A proline at the start of a short helix marked the binding site on the phage tail terminator protein from Vibrionaceae. Around it lay glutamates, a short strand and a polar loop. All statements about binding here, structures and outcomes alike, came from computation rather than experiment.

Target sequence: MIVNTLVRNQVVDRLERTLPPERAITVISGWQVIDANQDTPAILVYQDTGDLNEQYVSDDERYDGLLMVSVYCAGTSSDDELDVIGELVREALPQRTRFPGVCTLYRNAFQYERSESGVYRALHLTHPYQSEQS

Starting minibinder sequence: SKEEVKAIMSEAAKQVNKDPEKAKELFQKLLNSPDFYTLRSLYVFKSNLEKAIKNHGYSELAEIFIKETEKLIEELKKALQ

Computed backbone of the complex, before any changes:
């Protein structure tokens, strides 16, 4: 759905414009496999699920979604490094961040992930959003 | 434009080992886009070269391009002031 692409791109643009450039953090729109030793630190911006609202019969769709902003670091890094980057993301995406004509974004949850192999570590930040119809 | 910067960075990365002079020429074009996206892309490129040395050992070309990238970062920071 094209609205999902717009939501991802707005958040990626916000992160690319606000995160300190010297931290050399790669921001990626959509989920993909990355090389922990070469591509981290990285932030992936992607969706898992959402609800379509079928009561609207128009060219525009309106729904609620869950946007993931996932911070990845190498396994040899630290939870403290995940926390530093996670705080920068929280500062870049305050509660109730609005992207006019696209969505309103909320901060909801976090989850740490440690890969079974120990190759990477991650901090997943969950952002529910409500789409806006134009 | 962001798309232009991405294309230049991708081509420059390919040329570092094949035609280093072409890679340097491509880097100079990045001064035409003095914005945060270009600056961040240069820091990422430098970081990738530093990781390559850490993971695979010393490379004279990697050191040369780290220095070239640092120069370009400083020029871009001045343009952004």

The binder initially presented mainly its third helix, which ran from target E16 and P21, past A24, to the loop containing Q38 and T40.

Round 1 introduced R40F and Y43F into helix 3. Binder R40 had formed a salt bridge with target E16, rested against P21 and hydrogen-bonded to the I25 backbone, while binder Y43 had covered target P21, E22 and A24. Predicted binding was far weaker, and no reliable pose emerged. Losing the arginine's polar contacts was a plausible cause, although the tyrosine hydroxyl disappeared too.

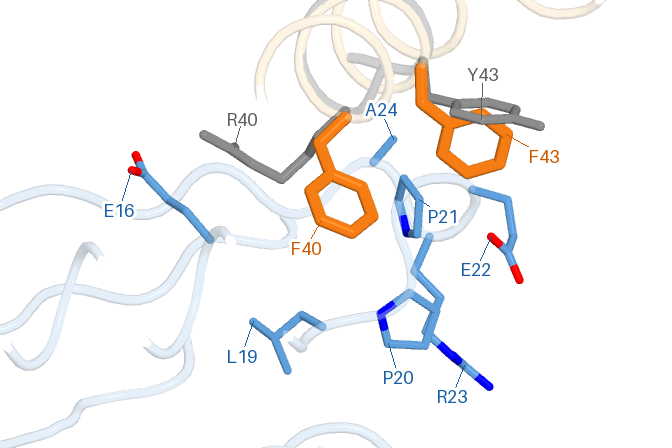
R40F and Y43F laid onto the earlier pose, with old side chains in gray, new ones in orange and target residues, including E16, P21 and A24, in blue. The close-ups each come from a single predicted structure, whose polar contacts are dashed; a bond that most other predictions lack is treated as absent in the text.

Round 2 paired F36L with V44S. Binder F36, in a loop, had grazed target E16, R17 and P21, and V44 in helix 3 had rested on target A24. The variant ranked worse than the starting design and could not be placed with confidence. Serine probably suited the alanine's methyl group less well than valine, but neither mutation was tested alone.

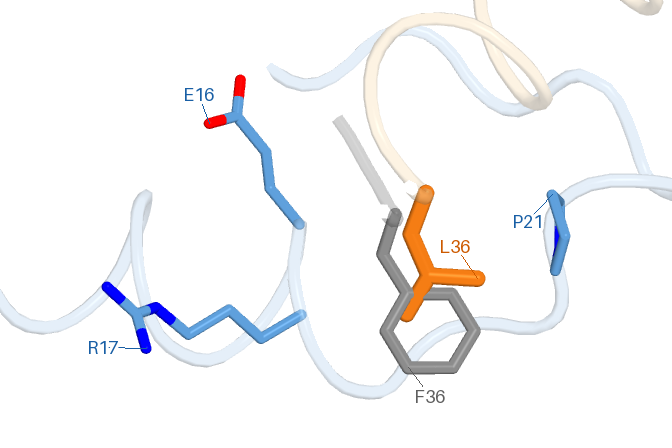
F36L beside target E16, R17 and P21.

Round 3 combined K2L and N55Q. K2 in binder helix 1 had made a salt bridge with target E16, and N55 in helix 3 had brushed target N37 and Q38. The result was expected to be a weaker binder. Its pose was uncertain, though leucine's inability to pair with glutamate may have contributed.

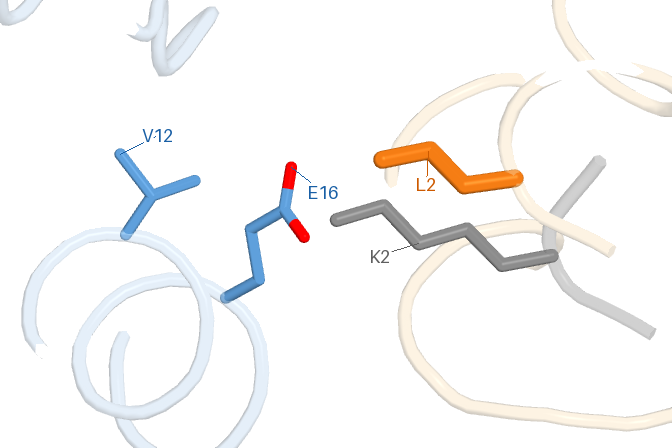
K2L near target V12 and E16.

Round 4 tested N48R in helix 3, where the asparagine had only skimmed target Q38. Predicted binding was far stronger, and the variant became the running best. The arginine hydrogen-bonded to target T26 and to the backbones of A24, Q38, D39, T40 and P41, and it lay against D39. Binder N55 gained a bond to the target N37 backbone, while binder K51 lost its bond to that of Q38. Arginine's length apparently carried its guanidinium group, a versatile hydrogen-bond donor, to backbone carbonyls beyond the reach of asparagine.

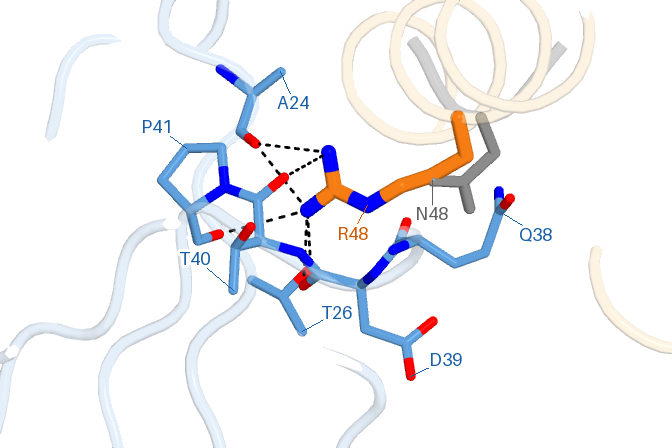
N48R with target A24, T26 and Q38 through P41.

In round 5, L39I altered a helix 3 leucine that had leaned on target P21. The mutation was predicted to destabilize the complex relative to the N48R design. Isoleucine still touched P21, so the contacts did not explain the decline.

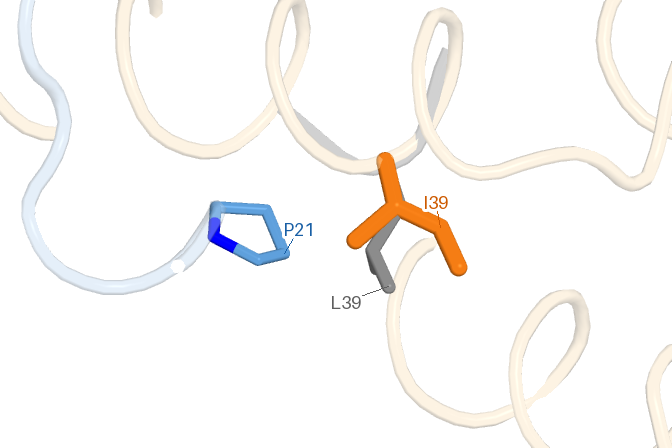
L39I next to target P21.

Round 6 brought Y43K and V44P into helix 3. The tyrosine had lain across target P21, E22 and A24, and the valine against A24. This design ranked far worse, with no dependable pose. Proline lacks the amide hydrogen that a helix needs and may have distorted this one, while lysine offered no flat ring to the target's proline.

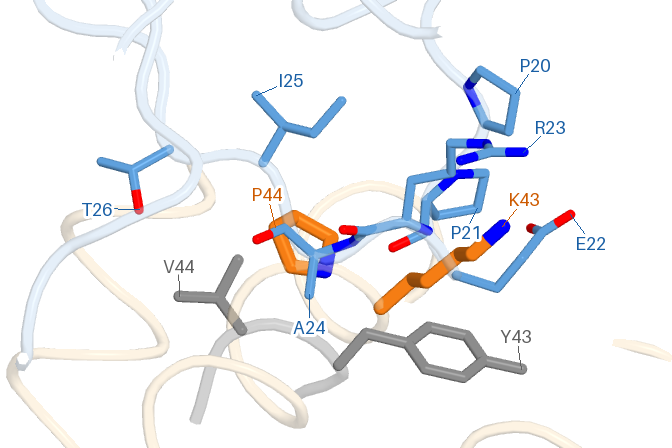
Y43K and V44P overlaid on the earlier pose, near target P21, E22 and A24.

Round 7 coupled V44P with R48L, changing the binder's valine on target A24 and the arginine bonded to target T26 and the loop backbone. Predicted binding was much weaker, and the binder's placement was unresolved. A distorted helix, leucine's lack of side-chain hydrogen bonds, or both could have been responsible.

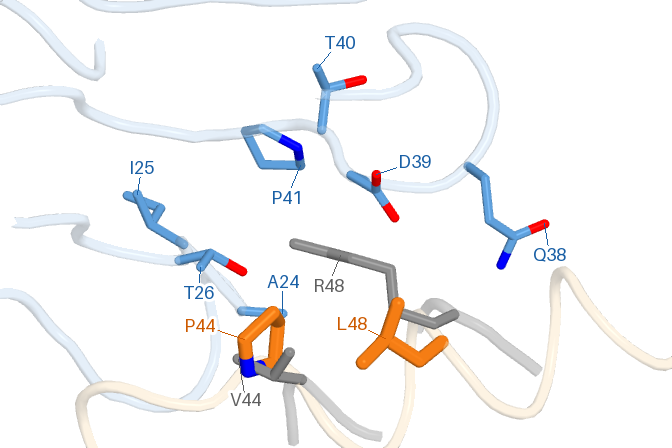
V44P and R48L overlaid on the earlier pose, with target A24, T26 and Q38 through P41.

Round 8 made the helix 3 mutations R48H and K51F. Both old residues had engaged the target loop, the lysine through hydrogen bonds to T40. The pair was predicted to destabilize the complex greatly and gave no trustworthy pose. Histidine was probably too short to replace arginine, and phenylalanine could not supply the lysine's bonds.

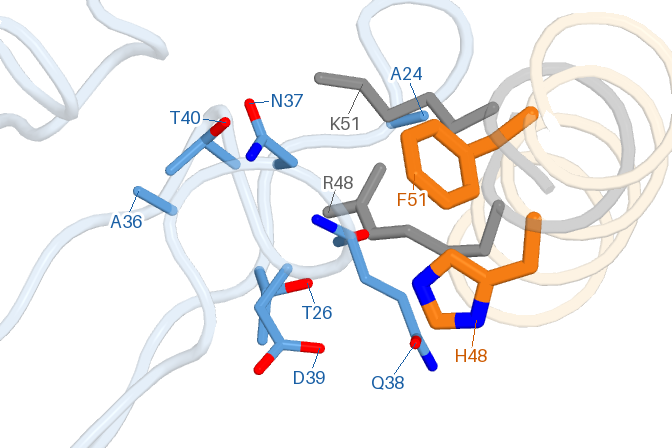
R48H and K51F near target T26, Q38, D39 and T40.

Round 9 tested F36M in the binder loop, where the phenylalanine now rested on target R17 and P21. Predicted binding was essentially unchanged, and the mutation was not kept. Methionine retained only the P21 contact, suggesting that touching R17 added little.

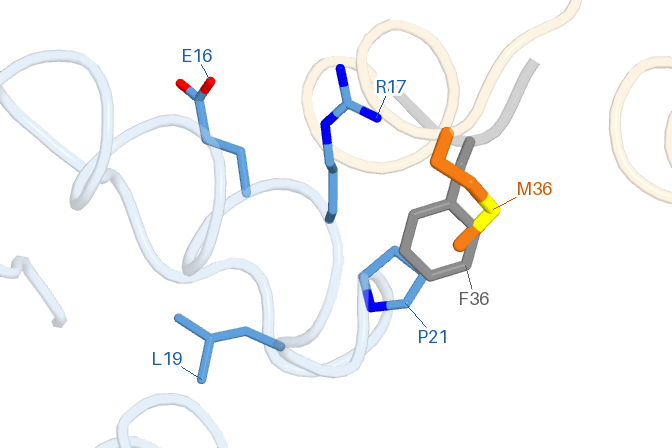
F36M beside target E16, R17, L19 and P21.

In round 10, F36Y added a hydroxyl to the same ring on target R17 and P21. The variant ranked about level with the running best, which stayed in place. Tyrosine made no lasting target contact, so packing from this position appeared dispensable.

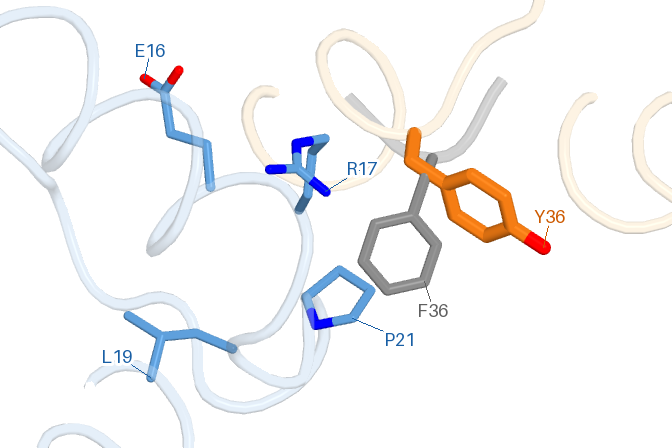
F36Y beside target E16, R17, L19 and P21.

Round 11 introduced D35E in the binder loop and L80Q in helix 4, where neither original residue had consistently touched the target. The variant was expected to be a much stronger binder, and both mutations joined N48R in the running best. The new side chains also lacked steady target contacts. Elsewhere, binder K6 gained a salt bridge with target E16 and a hydrogen bond to the V27 backbone, binder S10 bonded to target D39, and binder F36 left target R17 and P21. The mutations may have indirectly helped helix 1 settle against the target, but the contacts did not reveal how, or which one mattered.

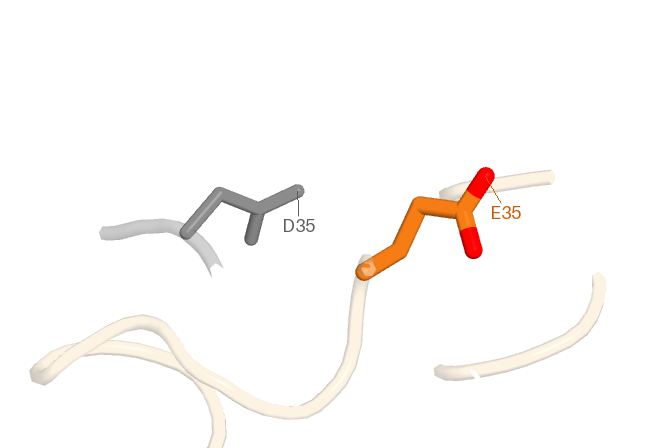
Binder mutation D35E, with the old binder laid onto the new pose and no target residue close enough to draw.

Round 12 combined R48Q with F65L. Binder R48 had bonded to target A24, T26 and the loop, whereas F65 in helix 4 had made no persistent target contact. Predicted binding was far weaker. Glutamine kept only a bond from its own backbone to target Q38, and binder K51 lost a hydrogen bond to target T40. The shorter, neutral side chain was the likelier cause, though an effect of F65L on the fold was not excluded.

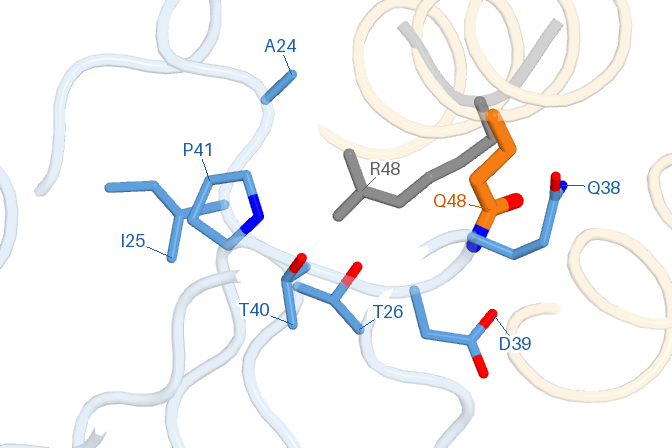
R48Q with target A24, T26 and Q38 through P41.

Round 13 applied V44R alone to the helix 3 valine on target A24. The design ranked far worse and had no well-defined pose. A long, charged side chain probably could not fit where a compact, nonpolar one had sat.

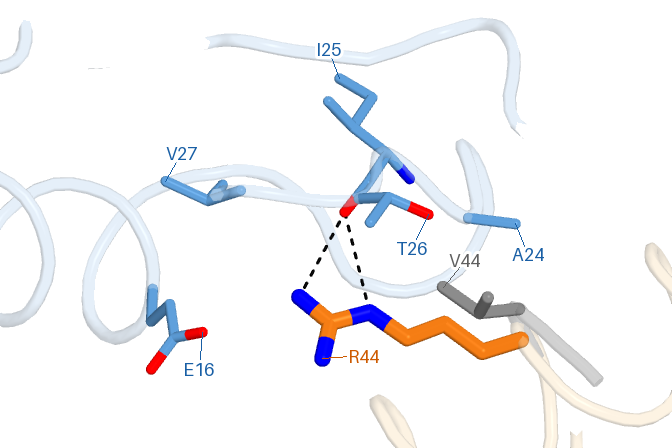
V44R near target E16 and A24 through V27.

In round 14, V44L and R48Q replaced that same valine and the arginine that held the target loop. Together they were predicted to destabilize the complex severely. Leucine still met target A24, but glutamine again kept only its backbone bond to Q38. Binder N55 gained a bond to target Q38, while binder S10 and K14 lost their hold on target D39, and K14 also left Q38. The resemblance to round 12 pointed to R48Q without clearing V44L.

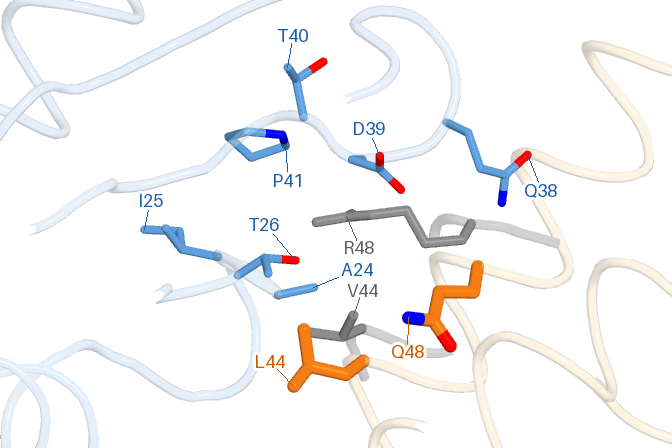
V44L and R48Q with target A24, T26 and Q38 through P41.

Round 15 tested R48F by itself, exchanging the binder arginine bonded to target T26 and the surrounding backbone. The variant was expected to be a weaker binder. Phenylalanine preserved the backbone bond to target Q38 and the packing against D39, and binder K14 gained contact with target D35. Bulk seemed to replace some of the arginine's packing, but not its side-chain hydrogen bonds.

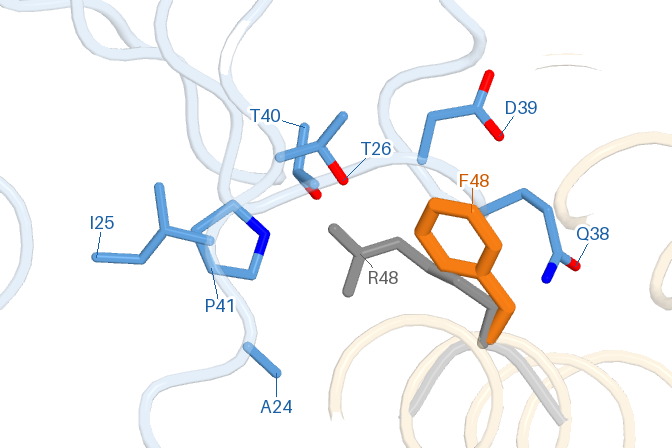
R48F with target A24, T26 and Q38 through P41.

Round 16 placed R40Y in helix 3. In the running best, the arginine had hydrogen-bonded to the backbones of target E16 and L19 and lain against both residues and P21. Predicted binding was weaker. Tyrosine touched target E16 and bonded to the V27 backbone instead. Binder N55 gained a bond to target Q38, and binder Y43 slipped off target A24. A rigid, neutral ring probably matched this acidic patch less well than arginine.

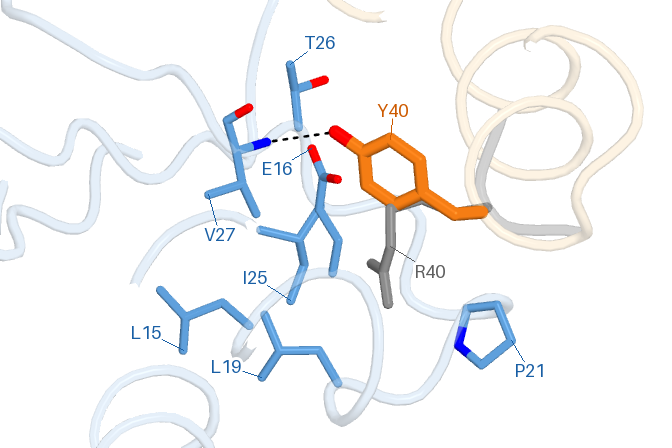
R40Y among target E16, L19, P21 and V27.

The best design overall came from round 11. It carried D35E, N48R and L80Q, ranked far better than the start and had a confidently predicted interface.

Final minibinder sequence: SKEEVKAIMSEAAKQVNKDPEKAKELFQKLLNSPEFYTLRSLYVFKSRLEKAIKNHGYSELAEIFIKETEKLIEELKKAQQ

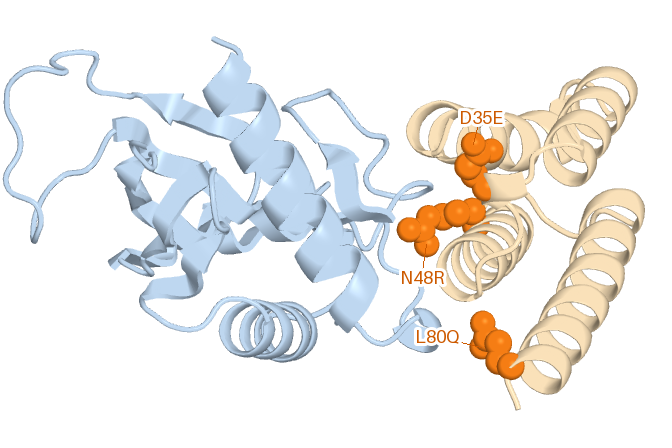
The final complex, with the target in pale blue, the binder in pale orange and the side chains changed by D35E, N48R and L80Q as orange spheres.

The predictions favored, above all, arginine at binder position 48, donating hydrogen bonds to target T26 and the nearby loop backbone. They also favored arginine at position 40, beside target E16 and L19. Around target P21 and A24, the preferred binder surface had leucine at 39, tyrosine at 43 and a compact valine at 44, although the tyrosine was never changed alone. Binder K2, K6, S10 and K14 complemented the acidic target residues E16 and D39, while binder K51 and N55 bonded to the target loop. Binder position 36 tolerated methionine or tyrosine, and D35E with L80Q helped from outside the interface. The predictions argued against replacing either arginine, using isoleucine at 39 or putting a long, charged residue at 44, and probably against proline within helix 3.